The target was a DNA-binding transcriptional regulator of the MarR family from Actinomycetes, or possibly one domain of it. Its site was mostly helical, with aliphatic and aromatic side chains lying alongside several arginines.

Target sequence: MAAKNLAAGPALIRAATAVTEHYERISSGLGLTMQQARLLFILHRRPTNMLGLGSALRLTKSTMTGVVARMESAGLVERVPDAADRRNFVVTPTDHGIKVAAEFERQLRTEVRRMLQVLDASERETLGVLLTAVIAGQDG

The starting design was a 67-residue minibinder: PSRKDRLIEAYIRENGFIQEAYERAFAAIDAESDGEDAEERREELERELQNQLAFVSGIFFLVLFSD

Predicted starting complex, target first:
């Protein structure tokens, strides 16, 4: 067996793998593919045209057309006229899509918080600061 | 920008990075393989891509919900 502690890199990988497994299970339980879940999550957190989000994620137009069609058919998103240019439309979550996104976030947050229960509140706050620095960089 | 804004931007950027890398691999398959072999290789690459995107999402959710 390994020494009493994993190094930070391997420890992060193991924790992220566990969260990824929860992400997969929760998505499936809500009837979502993992791609649908992350798109709804991002749109719920940062309301924007779903087509623009697809571009930012480097998804092809063909892929986005299929994803939009499937999510629209499931009642998760809808096309509405663009307020800035009514010849265009934007793709945005429906009320049902918002509720599903909120439930996805709630369940996932619960699992991550359960994972971290061995830490006290101060330790969790410190962990959040350190992980944020690693992922987003110290831009400031 | 807020912590959450920085995390979401980093998440979008990292997903895009991965997606672009796999698009090059898809293009290489299309240029080199016949239809039957190419289809199987594309399916495997697609699975690998989705696994990578899922793992990056796992890291992001861990960081976002850690405080």

All structures and binding outcomes described here were computed, and none was measured. Each candidate carried mutations in the binder and was compared with the baseline, the best design up to that point.

The first candidate combined R6->T and N15->I in helix 1. Relative to the baseline, the pair made the predicted interaction neither stronger nor weaker. Binder R6 had only grazed the target, so threonine had little to lose. Binder I15 gave up the asparagine's hydrogen bond to target R38 but lay against both R38 and L57, perhaps an even trade. Neither mutation was kept.

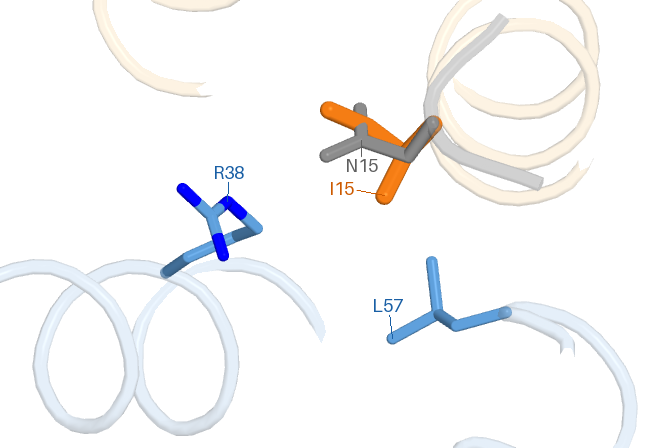
N15->I beside target R38 and L57, with the old side chain in gray, the new one in orange and target residues in blue. Only one of the repeated predictions is pictured each time, with dashes for its possible hydrogen bonds; the description keeps to bonds found in a majority of the models.

The L7->K, I12->P and F65->Q form was predicted to perform far worse than the baseline, and it could not be placed reliably on the target. Binder L7 had rested on target T132 and I135, binder I12 on target I42, L53, A56 and L57, and binder F65 on target F41, E105, L108, R109 and V112. Stripping hydrophobic side chains from both helices while putting proline into one plausibly explained the loss, though no mutation was isolated.

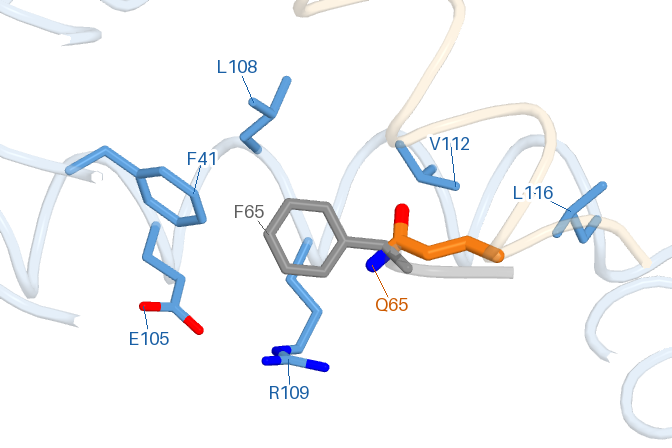
F65->Q, laid onto the earlier design's pose, near target F41, E105, L108, R109 and V112.

G58->T with F61->H, both in helix 2, rendered the binder far less potent in predicted binding. Binder G58 had sat lightly against target A16, V19 and T20; threonine pressed on the first two and hydrogen-bonded to the third. Binder H61 kept target Y23, F41 and L108 but lost F104. Neighbouring binder residues A54, S57 and I59 also lost contacts, suggesting that threonine crowded the helix, although a polar histidine in a hydrophobic pocket may have contributed.

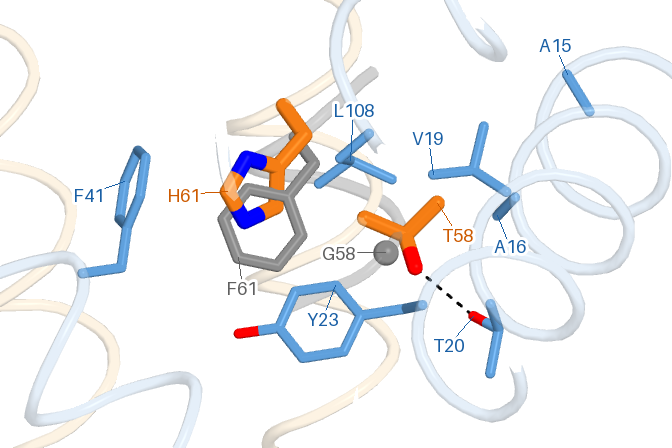
F61->H and G58->T among target A16, V19, T20, Y23, F41 and L108.

Under E9->Q, G58->D and D67->E, predicted binding was impaired. Binder Q9 exchanged a salt bridge with target R46 for contact with target P47 and M50, while the binder's terminal residue stayed peripheral. Binder D58 hydrogen-bonded to target T20 but brought a charge against target A16 and V19. Either that poorly solvated charge or the broken salt bridge could have been responsible.

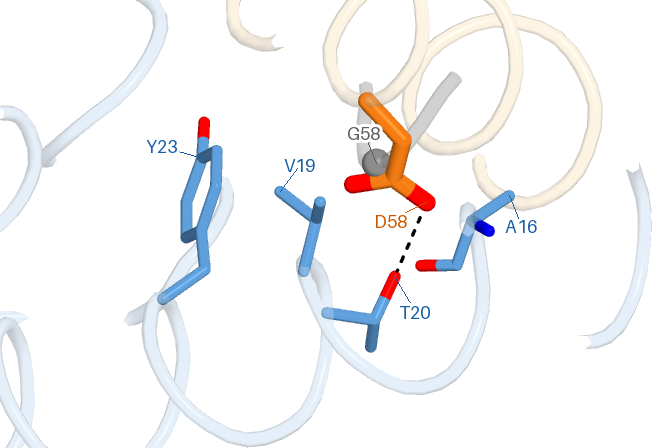
G58->D facing target A16, V19, T20 and Y23.

In the Y11->F, I12->L and F61->I variant, the modelled interaction was greatly weakened. Binder F11 kept target I42 and added R38. Binder L12 held target I42 and L57 but no longer reached L53 or A56, and binder I61 traded target F104 for V19. All the replacements were hydrophobic, so shape seemed a likelier problem than polarity, but the individual effects could not be separated.

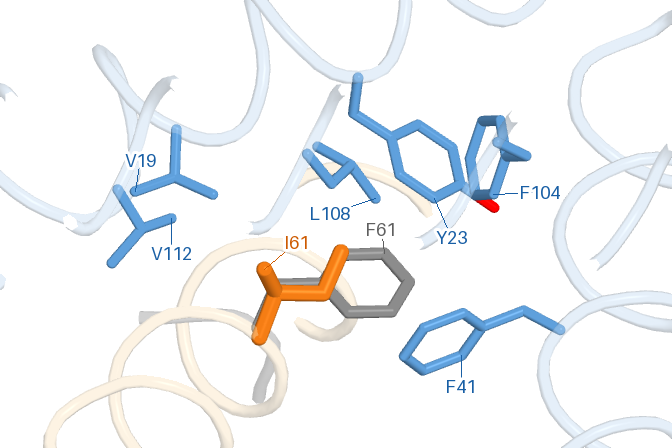
F61->I surrounded by target V19, Y23, F41, F104 and L108.

The next candidate carried R6->I and L62->E, and was predicted to bind far more weakly than the baseline. No dependable bound arrangement emerged. Binder R6 had been marginal to the interface, whereas binder L62 had nestled against target A15 and V19. Burying a carboxylate on that nonpolar surface was the more probable cause.

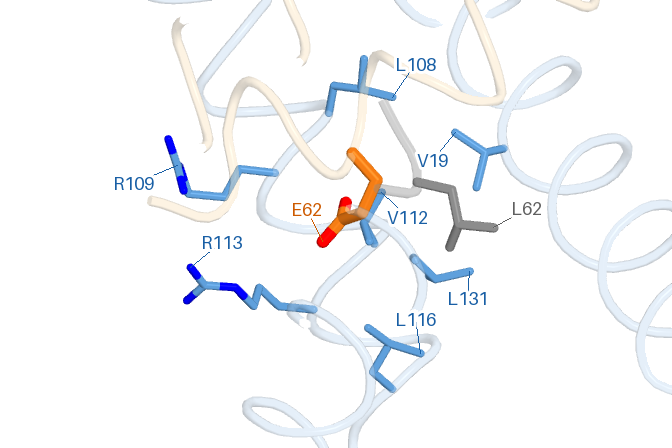
L62->E, laid onto the earlier design's pose, near target V19, L108, V112, L116 and L131.

Relative to the baseline, Y11->F, L62->F and F65->Q made the computed interaction much weaker. The binder's placement was again too uncertain to read new contacts. Phenylalanine may have been too bulky where leucine had met target A15 and V19, and glutamine was probably a poor substitute for the ring that had lain on target F41, L108 and V112.

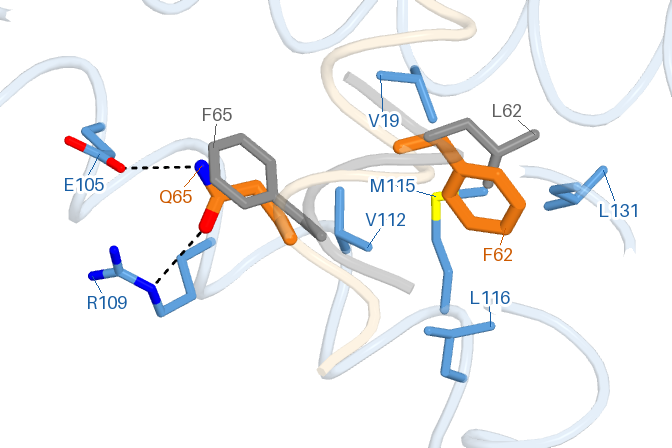
L62->F and F65->Q with target V19, E105, R109, V112 and L116.

The L7->V and S66->A form was predicted to perform better than the baseline. Binder V7 retained target T132 and I135 with a smaller side chain. Binder A66, just past helix 2, made only glancing contacts, including target V112 and L116, where a methyl group may have suited better than a hydroxyl. Elsewhere, binder R3 gained a hydrogen bond to the backbone of target G128 and binder I8 reached target F41, although binder I59 and F60 lost some packing. Both mutations entered the baseline and shared the credit.

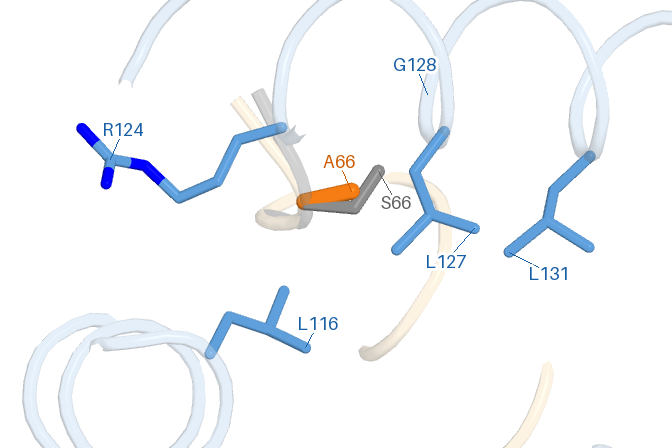
S66->A near target L116, R124, L127, G128 and L131.

I12->L, A21->Q and A66->D rendered this new baseline far less potent in predicted binding. Binder L12 kept only I42 of the target patch that isoleucine had covered, and binder N15 and Q19 slipped off target L57 and R58, respectively. Binder position 21 stayed clear of the target, while binder D66 put a charge near target V112 and L116. Leucine had again covered less than isoleucine, but the aspartate was also a suspect.

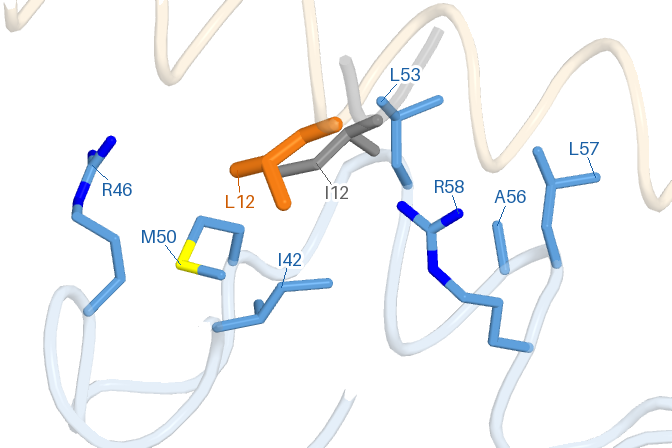
I12->L opposite target I42, L53, A56 and L57.

Under E43->A and L64->Y, predicted binding was preserved. Binder position 43 had no lasting contact in either form. Binder Y64 stayed on target F41 and hydrogen-bonded to target R45, which leucine had simply leaned against. Binder I8 lost both of those partners, possibly cancelling any gain, and the baseline stood.

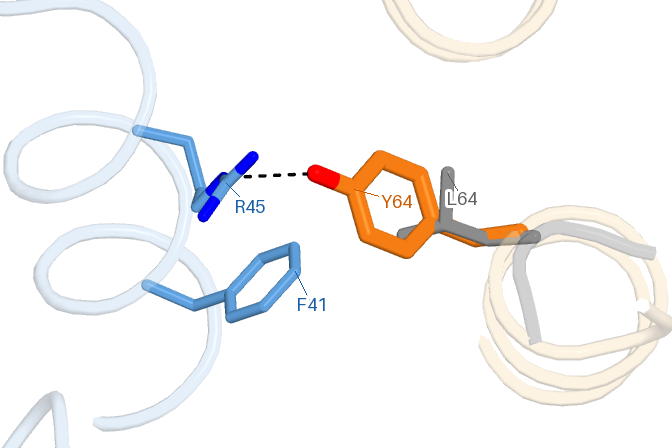
L64->Y next to target F41 and R45.

In the A10->L, N15->L and I59->L variant, the modelled interaction was strengthened. Each leucine kept an old partner and found another: binder L10 added target I135 to A136, binder L15 added target R38 to L57, and binder L59 added target L12 to A16. Binder A66 also settled against target L127. Broader nonpolar coverage, presumably including the aliphatic stem of the arginine, was the likely reason. The mutations were carried forward together, their separate contributions unknown.

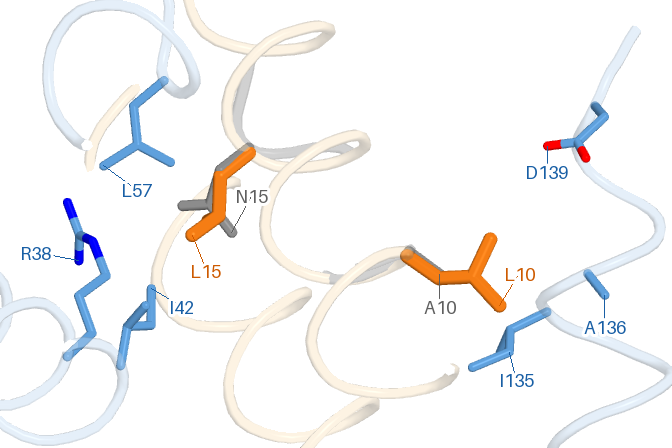
N15->L and A10->L with target R38, L57, I135 and A136.

A candidate bearing I8->S, F61->M and A66->E was predicted to bind much more weakly than the updated baseline. Binder I8 had spanned target F41, R45 and R46, whereas serine merely brushed R45. Binder M61 remained in its pocket without reaching target F104. Binder E66 shifted from target L127 to G128, and binder R3 lost its hydrogen bond to that glycine's backbone. The missing bulk at binder position 8 and the charge at 66 were both plausible causes.

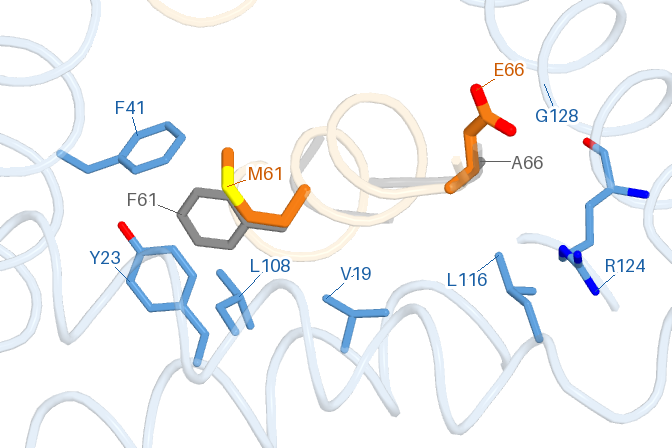
F61->M and A66->E with target Y23, F41, L108, R124 and G128.

Relative to the baseline, F60->H and V63->A left the predicted interaction about as strong as before. Binder H60 still lay on target I135. Binder A63 kept target L131 but let go of T132 and I135, while binder L59 picked up target I135, perhaps compensating. The mutations were not adopted.

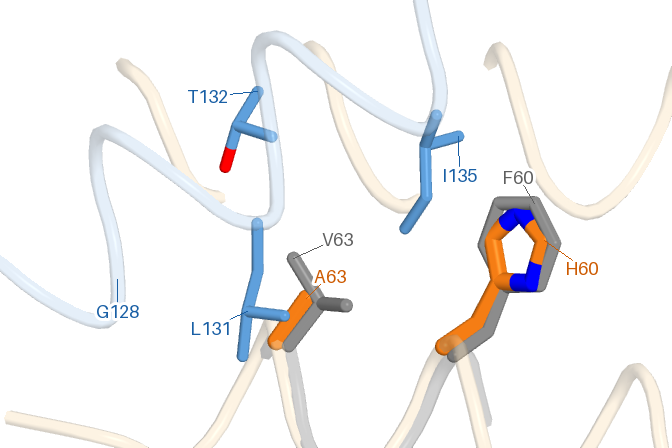
V63->A and F60->H along target G128, L131, T132 and I135.

The F55->M and S57->Y form was computed to perform far worse than the baseline. Binder M55 lost the ring's contact with target A16 and only skimmed T17 and T20. Binder Y57 kept target Y23 and reached R38, but binder A54 left target M34 and binder I8 left target F41 and R46. The large tyrosine may have wedged the partners apart, or the phenylalanine may have been needed.

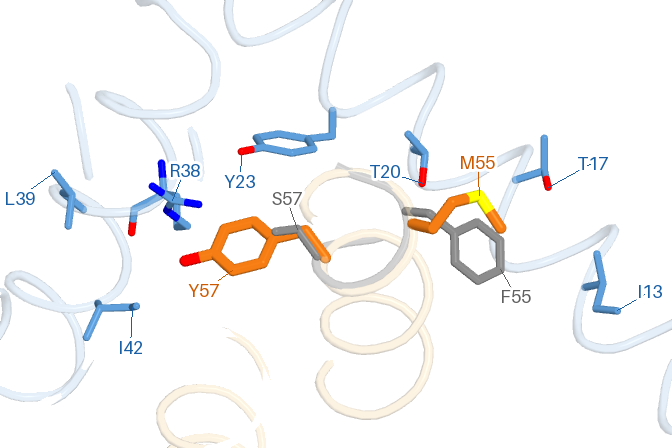
S57->Y and F55->M among target T17, T20, Y23 and R38.

E23->N with F60->H rendered the binder neither more nor less potent in predicted binding. Binder N23 formed a hydrogen bond to the backbone of target R58, where glutamate had made no stable contact, and binder H60 drew back to a faint touch on target I135. A bond at the rim competes with water and may have been worth little. The baseline was unchanged.

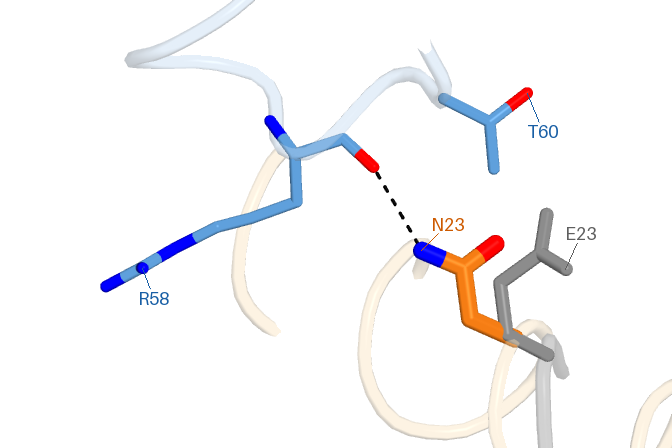
E23->N beside target R58 and T60.

Under Q50->K and F61->I, predicted binding was preserved. Binder K50 lost only a slight contact with target R38. Binder I61 again traded target F104 for V19 while keeping Y23, F41 and L108. Contact with target F104 therefore looked dispensable, which shifted suspicion for the earlier F61->I candidate toward I12->L or Y11->F, although the baseline had changed in between. Neither mutation was retained.

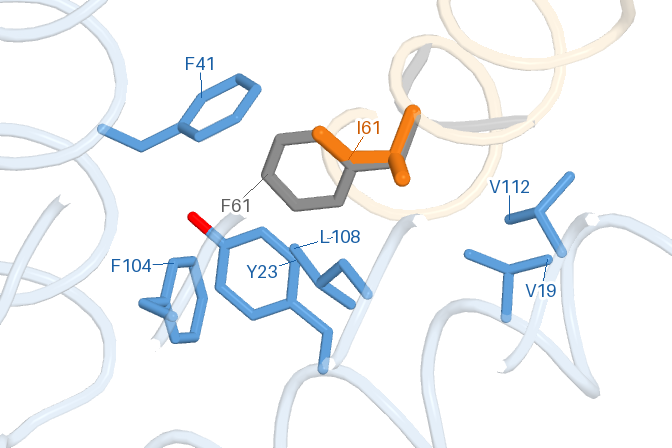
F61->I amid target V19, Y23, F41, F104, L108 and V112.

The best design overall carried L7->V, A10->L, N15->L, I59->L and S66->A. It was predicted to bind far better than the starting design, with a confidently modelled interface.

Final sequence: PSRKDRVIELYIRELGFIQEAYERAFAAIDAESDGEDAEERREELERELQNQLAFVSGLFFLVLFAD

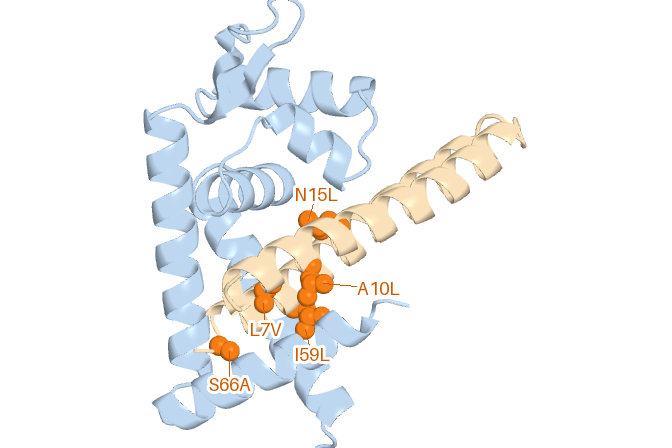
The whole final complex, with the target in pale blue, the binder in pale orange and the side chains that differ from the start as orange spheres.

The predictions favored a broad hydrophobic face built from both binder helices. On helix 2, that meant phenylalanine at 55 and leucine at 59 over target A16, leucine at 62 against target A15 and V19, and phenylalanine at 65 against target F41, L108 and V112. Binder position 61 filled the pocket at target Y23, F41 and L108 with phenylalanine or, in one setting, isoleucine. On helix 1, they favored isoleucine at 8 and 12 against the target's F41 and I42 region, valine at 7 and leucine at 10 near target I135, and leucine at 15 against target R38 and L57. Polar contacts framed this face, with binder E9 and E20 paired to target R46 and R58, and binder R3 hydrogen-bonded to target G128 and T132.

The predictions also favored keeping binder positions 58 and 66 small, as glycine and alanine, while 60, 63 and 64 tolerated the changes tried. Because mutations always came in groups, the liabilities remained inferences: acidic residues at binder positions 58, 62 or 66, extra bulk at 57, 58 or 62, leucine or proline at 12, and polar replacements at 8, 61 or 65. No candidate whose mutated side chain formed a new hydrogen bond improved predicted binding; both gains came with aliphatic replacements.